Scientist: An exposed tryptophan on a target loop marks this site, on a NadR/Ttd14 AAA domain-containing protein from the Bacteroidota/Chlorobiota group.

The target is: MIKIAFLGPESSGKTTLAEMLTKKLNCSLVSEYARKYLENKPDYSIQDLKKIAEVQSRELYKKSKKTEMFLISDTCLIDIEIWSEVKFKTLDPEIKKNSDEEKFDIYFLCKPDIPWEEDPLRESPLNRDFLFDKFKEKLSSRKKKYYELYGRLDNRLAFCLDIISRNK

The starting minibinder is: MSPIERFLAFAVRAYRAYYGNIGYAYQLVEAYARRRGLSPGEVIREMRRVARTPWQKFLVRELEKEMRRR

The two are predicted to dock like this:
């Protein structure tokens, strides 16, 4: 089984790409649990991140037991690690340990260069690249084999399929 | 949806995407206010008027706190 992770800041197109690739490969998808978990819990704590990490890891393990050739994950524990550091200015040792132990064969890092369709401030002075740089640092420091995705979604999907075909 | 409802929905997405970065959300309010010829306070009051979801109501409260710090 080849395990593939999509990472990147929110609104970088990673969820759409993960869903498209899952359909193309006719495989299972581990969805981002945080979205459902926090739907009605805007005032969350680091304990909620620990719970999200637990559920995310359990779903990945459970689906990794299937006989399918591929498993796609929308996010991984590196996302939660960065989340903890950015929001809470701390990193829980259990989250760090679990993110260090989690392994994928291919990491696709989504560059946040796709504009949000309803962004009234498309030319906003705010820079989404700082989160992208944090993902790069975490992947590089762990010596993970990762590929940056940029440009239009159809071009990103074609690149993913090409990389996957080379790594079979 | 009205323009302010659309902006509030967008502001919540941005706030969550940056892991609860209130400074970023406030900068969006300032930019929207400039485009509309309004003050940040006027925009936040309009956002409060239309807020419905837990995330929308929470973001409005956080923006009100942030405005007071400035």
């Amino acid at each position: 089984m080849i395990k593939i992770a999509f990472l990147g800041p929110e609104s970088s197109g990673k969820t759409t790409l993960a869903e498209m690739l899952t359909k193309k490969l006719n495989c299972s998808l581990v969805s981002e649990y945080a979205r459902k978990y926090l739907e009605n819990k805007p005032d969350y704590s680091i304990q909620d991140l620990k719970k999200i990490a637990e559920v995310q890891s359990r779903e990945l393990y459970k689906k990794s037991k299937k006989t399918e050739m591929f498993l796609i994950s929308d996010t991984c524990l590196i996302d939660i690690e960065i989340w903890s550091e950015v929001k809470f200015k701390t990193l829980d040792p259990e989250i760090k340990k679990n993110s260090d132990e989690e392994k994928f064969d291919i990491y696709f890092l989504c560059k946040p260069d796709i504009p949000w369709e309803e962004d009234p401030l498309r030319e906003s002075p705010l820079n989404r690249d700082f989160l992208f740089d944090k993902f790069k640092e975490k992947l590089s420091s762990r010596k993970k084999k990762y590929y940056e995705l940029y440009g239009r979604l159809d071009n990103r999907l074609a690149f993913c399929l090409d990389i996957i075909s080379r790594n079979k | 949806m009205s323009p302010i409802e659309r902006f509030l929905a967008f502001a919540v997405r941005a706030y969550r995407a940056y892991y609860g970065n209130i400074g970023y959300a406030y900068q969006l309010v300032e930019a929207y206010a400039r485009r509309r010829g309004l003050s940040p306070g006027e925009v936040i009051r309009e956002m409060r008027r239309v807020a419905r979801t837990p995330w929308q109501k929470f973001l409005v409260r956080e923006l009100e706190k942030e405005m007071r710090r400035r």

Colleague: All structures and outcomes here are predictions, with no affinity measurements behind them. Mutated residues are the binder's, and their contact partners are the target's. Each step is compared with the incumbent, the best design so far.

Scientist: Is Tyr19Phe+Gly23Glu+Phe58His likely to make the binder stickier? Loop residue Tyr19 lies against Ile82, Trp83, Val86 and Leu131. Gly23 in helix 2 has no partner, and Phe58 in helix 4 meets Pro42 and Asp43.

Colleague: Yes, it is predicted to be stickier, so this becomes the incumbent. Phe19 adds Phe135 to its greasy surroundings, Glu23 forms a salt bridge with Lys89, and His58 hydrogen-bonds to Asp43 and the Pro42 backbone. Each plausibly suits its neighbours, though none earns sole credit.

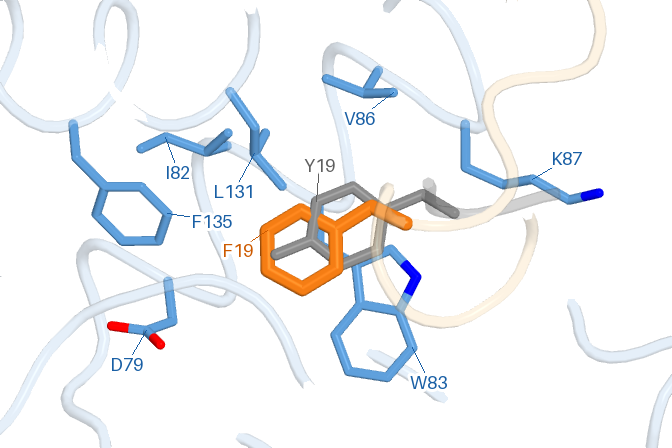
Tyr19Phe near Trp83 and Phe135, with the old side chain gray, the new orange and target residues blue. These views use one predicted model apiece and draw its polar contacts as dashes; a bond that most other predictions lack is treated as absent in the text.

Scientist: Does Phe10Tyr+Ala14Val+Tyr24Asp affect predicted binding? Phe10 and Ala14, in helix 1, rest on Trp116, which Tyr24 in helix 2 grazes.

Colleague: It seems to: predicted binding weakens sharply. Tyr10 adds Asp119 and Pro120, and Asp24 meets Leu126, but binder Tyr18 loses its hydrogen bond to the Arg128 backbone. Valine's bulk or aspartate's charge may fit poorly.

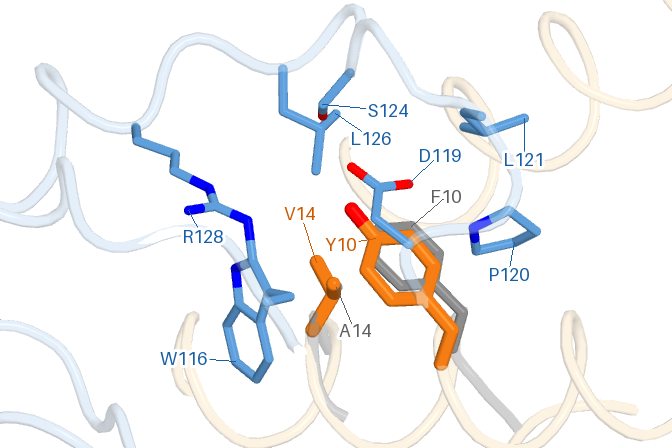
Phe10Tyr+Ala14Val near target Trp116 and Pro120.

Scientist: Would Phe19Tyr+Gly20Asp+Arg36Lys be worth keeping? Phe19 sits in the greasy pocket, Gly20 skims Lys87, and Arg36 has no partner.

Colleague: Not especially; modelled binding barely changes, so the incumbent stays. Asp20 bonds with Tyr44 and Lys87, but Tyr19 loses Phe135 and binder Glu23 loses Lys89. Gains and losses may cancel.

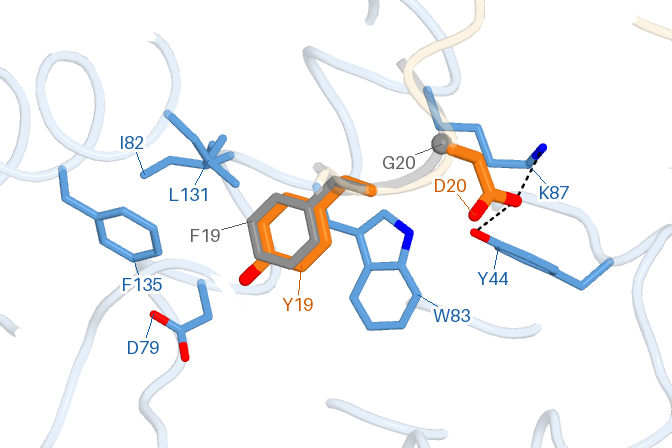
Phe19Tyr+Gly20Asp near target Tyr44, Trp83 and Lys87.

Scientist: Does Phe19His+Gly20Pro+Tyr24Asp strengthen or weaken the modelled complex? The originals fill the pocket, skim Lys87 and graze Trp116, respectively.

Colleague: It weakens the modelled complex greatly. The binder shifts, and His19 loses Ile82 and Phe135. A polar ring probably suits this pocket poorly, though Asp24 is again a suspect.

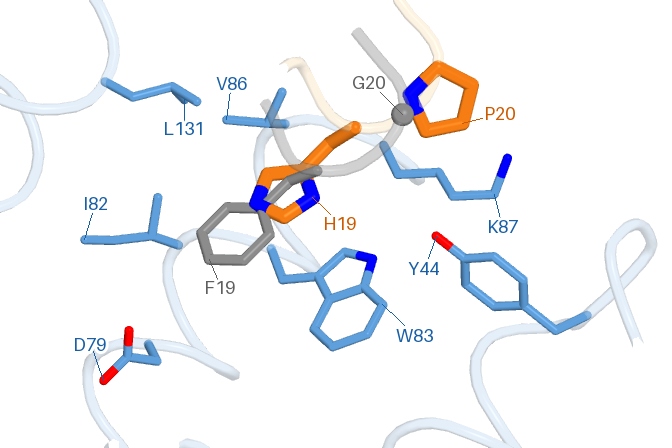
Phe19His+Gly20Pro near target Ile82, Trp83 and Lys87.

Scientist: Say whether Asn21Pro+Gln27Leu+Arg35Asn raises computed binding. Loop residue Asn21 touches Val86 and Phe130. In helix 2, Gln27 is free and Arg35 brushes Pro120.

Colleague: It doesn't; it lowers predicted binding. Leu27 gains Leu126, but Pro21 has no partner and the Lys89 salt bridge disappears. Proline may distort the loop.

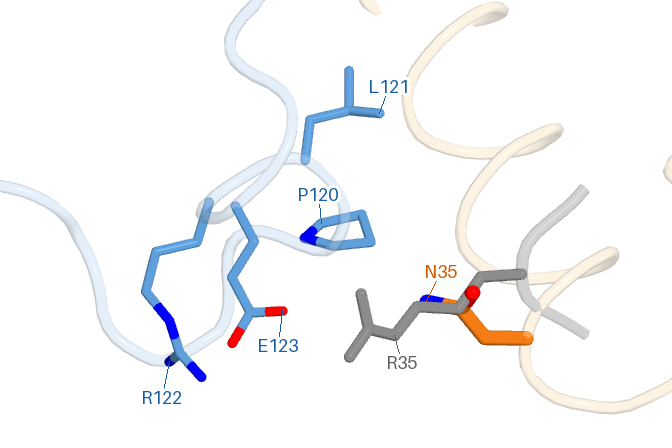
Arg35Asn near target Pro120 and Glu123.

Scientist: True or false: Ala17Asn+Arg34Lys+Trp55Asp is predicted to bind less tightly than the incumbent. Ala17 touches Glu10, and Arg34 is free. Trp55, in helix 4, contacts Leu38, Pro42 and Tyr44 and hydrogen-bonds to the Leu38 and Glu39 backbone.

Colleague: True, far less tightly in prediction, with no reliable placement. Aspartate probably cannot replace tryptophan's broad surface or its hydrogen-bond donor.

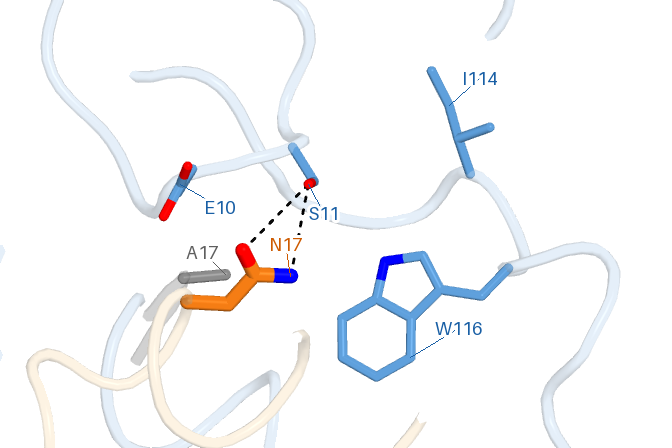
Ala17Asn near target Glu10 and Trp116.

Scientist: Is Glu23Met+Arg35Tyr+Arg61Glu expected to be stickier? Glu23 pairs with Lys89, Arg35 brushes Pro120, and Arg61 pairs with Asp43.

Colleague: No, it is expected to be much less sticky. Tyr35 gains Leu121, but both salt bridges vanish, as does binder His58's bond to Asp43. Losing complementary charges probably outweighs the added packing.

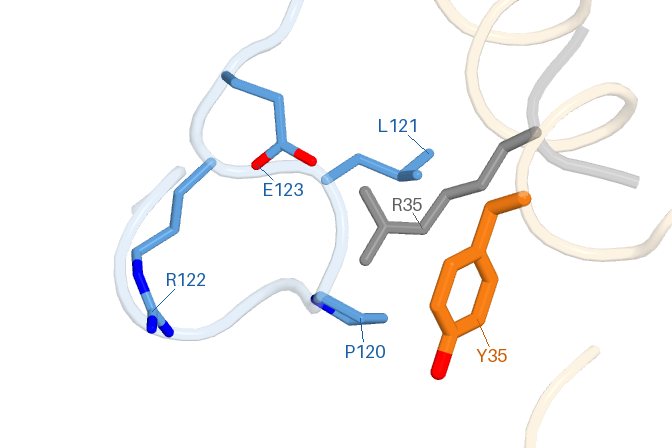
Arg35Tyr near target Pro120 and Leu121.

Scientist: Does Phe10Leu+Phe19Val+Glu23Asn affect modelled binding? The originals contact Trp116, the pocket and Lys89, respectively.

Colleague: It seems to: computed binding falls steeply. Leu10 keeps Trp116, but Val19 loses Ile82 and Phe135, and neutral Asn23 has no partner. Valine probably underfills the pocket.

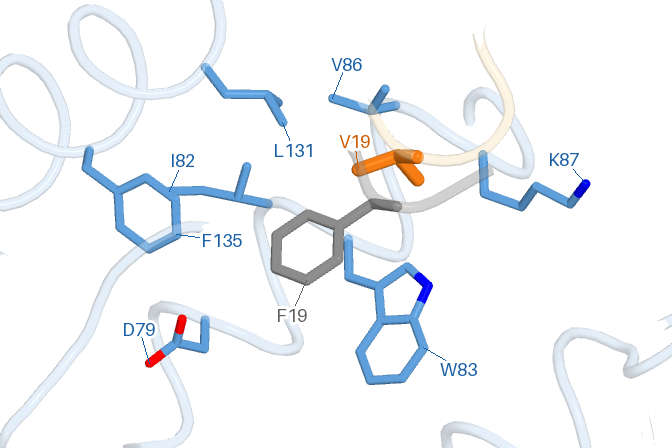
Phe19Val near target Ile82 and Phe135.

Scientist: Would Arg16Gln+Phe19Leu+Ala31Leu be worth adopting? Arg16 grazes Glu10 and Glu39, Phe19 fills the pocket, and Ala31 is free.

Colleague: No, predicted binding declines. Leu31 gains Leu121, but Gln16 has no partner and Leu19 loses Leu131 and Phe135. Greasiness without a ring's reach may be insufficient.

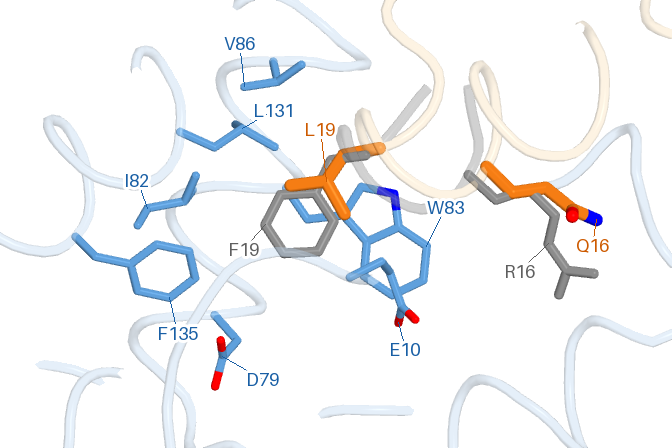
Phe19Leu+Arg16Gln near target Glu10, Leu131 and Phe135.

Scientist: Does Phe19Gly+Tyr24Leu+Arg34Tyr strengthen or weaken the computed complex? Phe19 occupies the pocket, Tyr24 grazes Trp116 and Asn127, and Arg34 is free.

Colleague: It weakens it severely in prediction, leaving no dependable binding arrangement. Glycine would leave the pocket empty, a plausible cause.

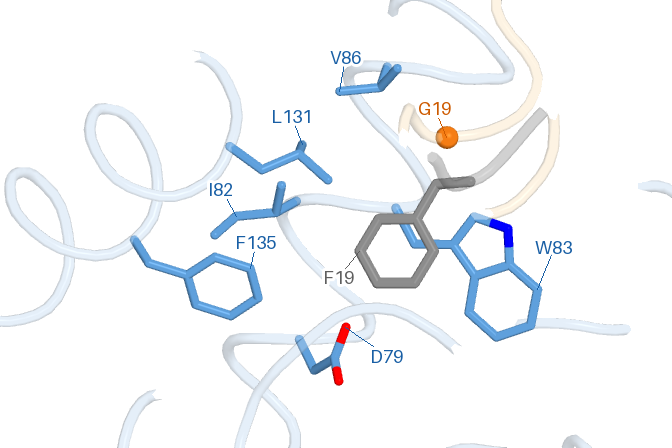
Phe19Gly near target Trp83 and Leu131.

Scientist: Say whether Tyr24His+Leu28Pro+Arg35Trp raises expected binding. Along helix 2, Tyr24 and Arg35 touch the target lightly, and Leu28 has no steady contact.

Colleague: It doesn't; predicted binding drops sharply, and the placement is uncertain. Such sparse contacts explain little, but proline may break the helix.

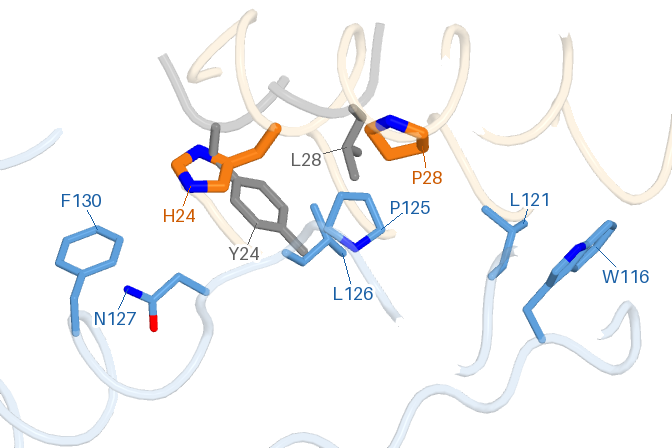
Tyr24His+Leu28Pro near target Leu121 and Leu126.

Scientist: True or false: Tyr18Phe+Tyr24Phe+Tyr32Leu is expected to bind less tightly. Loop residue Tyr18 bonds to the Arg128 backbone and contacts Phe130 and Leu131. Tyr24 grazes Trp116, and Tyr32 is free.

Colleague: True, it is predicted to bind less tightly. Phe24 gains Leu126 and Leu32 gains Leu121, but Phe18 loses Phe130 and the hydrogen bond. Tyr18's hydroxyl probably matters.

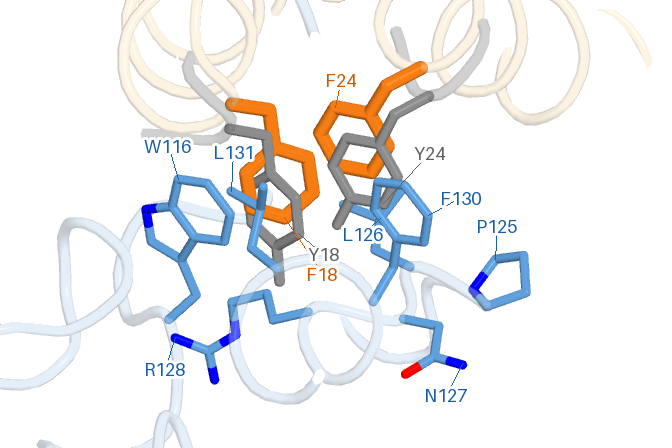
Tyr18Phe+Tyr24Phe near target Leu126 and Arg128.

Scientist: Is Ala9Arg+Asn21Ser+Arg35Lys likely to be stickier? Ala9 is free, Asn21 touches Val86 and Phe130, and Arg35 brushes Pro120.

Colleague: Yes, it is predicted to be stickier, making it the new incumbent. Arg9 has no partner and Ser21 keeps only Phe130, but Lys35 hydrogen-bonds to the Pro120 backbone, and binder Arg13 to that of Glu117. This loop may be held more snugly, though no mutation is tested alone.

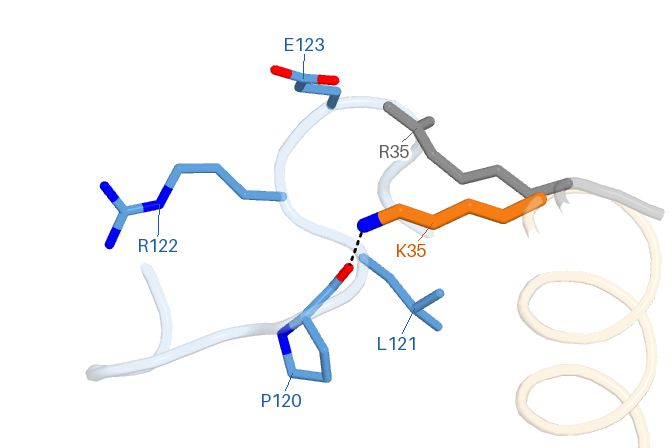
Arg35Lys near target Pro120 and Leu121.

Scientist: Does Tyr15Arg+Tyr18Ile+Phe19Trp affect computed binding? Tyr15 hydrogen-bonds to Lys87, Tyr18 to Arg128, and Phe19 fills the pocket.

Colleague: It seems to: predicted binding weakens drastically, with no credible fit. Arginine may repel Lys87, isoleucine lacks the hydroxyl, and tryptophan may be oversized.

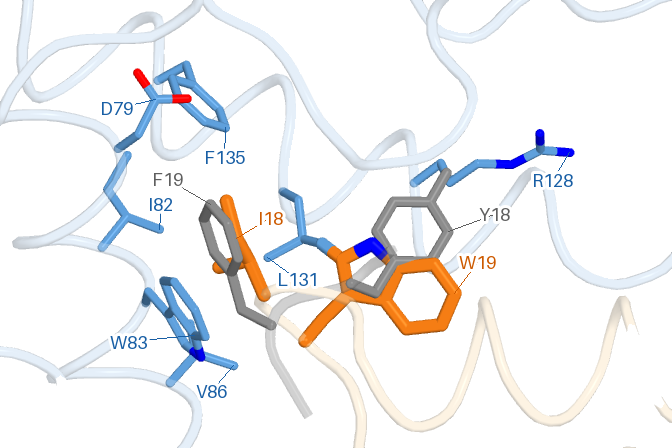
Phe19Trp+Tyr18Ile near target Trp83 and Arg128.

Scientist: Would Phe10His+Tyr32Val+Trp55Lys be worth keeping? Phe10 covers Trp116, Asp119 and Pro120, Tyr32 meets Leu121, and Trp55 holds the Leu38 region.

Colleague: No, computed binding declines steeply, and the binder finds no clear position. Losing greasy packing on separate patches probably costs too much.

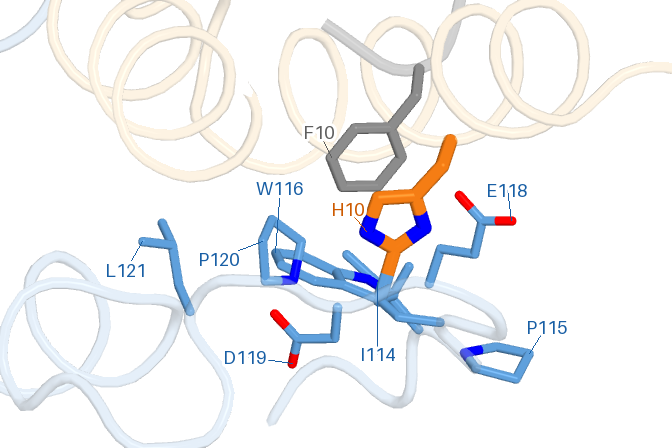
Phe10His near target Trp116 and Pro120.

Scientist: Does Arg13His+Ala14Leu+Tyr15Arg strengthen or weaken the modelled complex? Arg13 and Ala14 touch Trp116, Arg13 also bonds to Glu117, and Tyr15 to Lys87.

Colleague: It greatly weakens the predicted complex, whose arrangement becomes unreliable. Leucine may crowd Trp116, as valine might, but both neighbouring mutations also replace hydrogen-bonding residues.

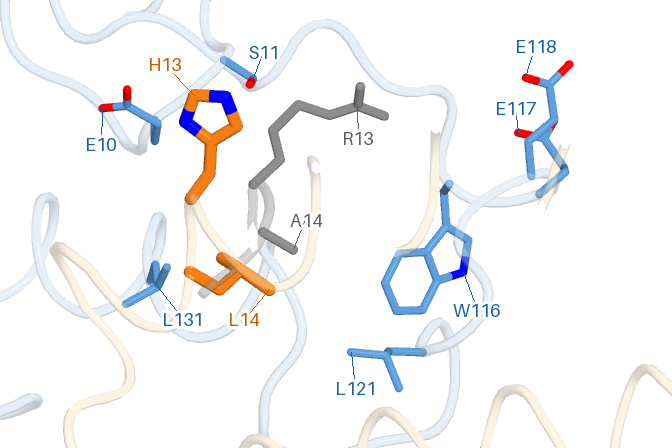
Arg13His+Ala14Leu near target Trp116 and Glu117.

Scientist: Say whether Tyr32Met+Pro54Val+Trp55Val raises predicted binding. Tyr32 meets Leu121, Pro54 meets Pro42, and Trp55 spans Leu38, Pro42 and Tyr44.

Colleague: It doesn't; modelled binding is much lower. Met32 and Val54 retain the old contacts, but Val55 only grazes Pro42 and makes no hydrogen bonds. That points to the missing tryptophan.

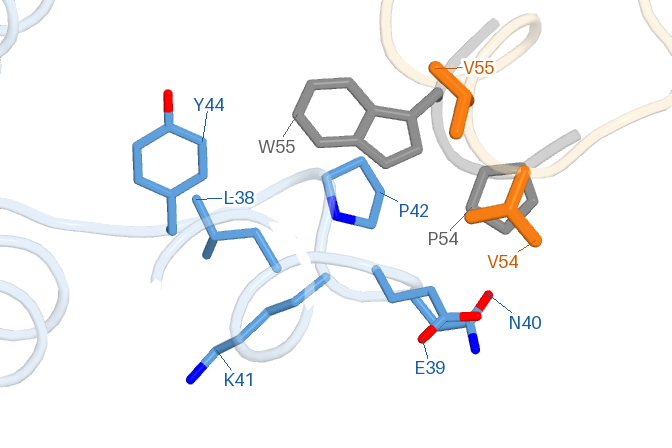
Trp55Val+Pro54Val near target Leu38, Pro42 and Tyr44.

Scientist: True or false: Arg16Lys+Phe19Trp+Gly20Met is predicted to bind less tightly. Arg16 grazes Glu39, Phe19 fills the pocket, and Gly20 skims Tyr44 and Lys87.

Colleague: True, far less tightly by prediction, with no trustworthy placement. Both designs carrying Trp19 fare this way, suggesting crowding, though each has other mutations.

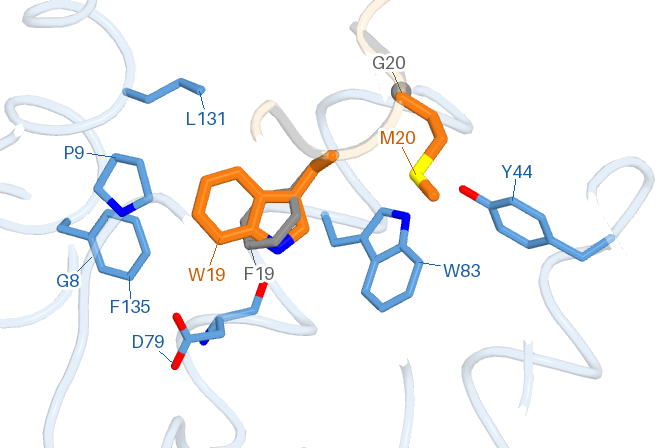
Phe19Trp+Gly20Met near target Tyr44, Trp83 and Phe135.

Scientist: Which design comes out best?

Colleague: The one carrying Tyr19Phe+Gly23Glu+Phe58His and Ala9Arg+Asn21Ser+Arg35Lys, predicted to bind far better than the start, with a confidently modelled interface.

Its sequence is: MSPIERFLRFAVRAYRAYFGSIEYAYQLVEAYARKRGLSPGEVIREMRRVARTPWQKHLVRELEKEMRRR

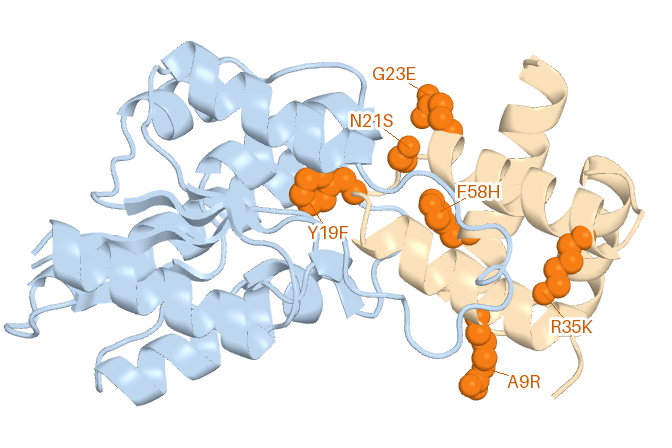
The final complex, target pale blue and binder pale orange, with side chains differing from the start as orange spheres.

Scientist: What does this target want from a binder?

Colleague: The predictions favor three aromatic anchors: Phe19 in the pocket around target Trp83 and Phe135, Tyr18 bonding to target Arg128, and Trp55 against target Leu38 and Pro42. Tyrosine also seems tolerable at 19. Target Trp116 appears to suit binder Phe10 and a small Ala14.

Around these, they favor matched polar partners: binder Glu23 for Lys89, His58 and Arg61 for Asp43, Tyr15 for Lys87, and Arg13 and Lys35 for the Glu117 and Pro120 backbone.

They disfavor shrinking or overfilling position 19, replacing Trp55, enlarging Ala14, removing the salt bridges, and putting aspartate at 24 or proline within helix 2. Because mutations come in groups, each preference remains an inference.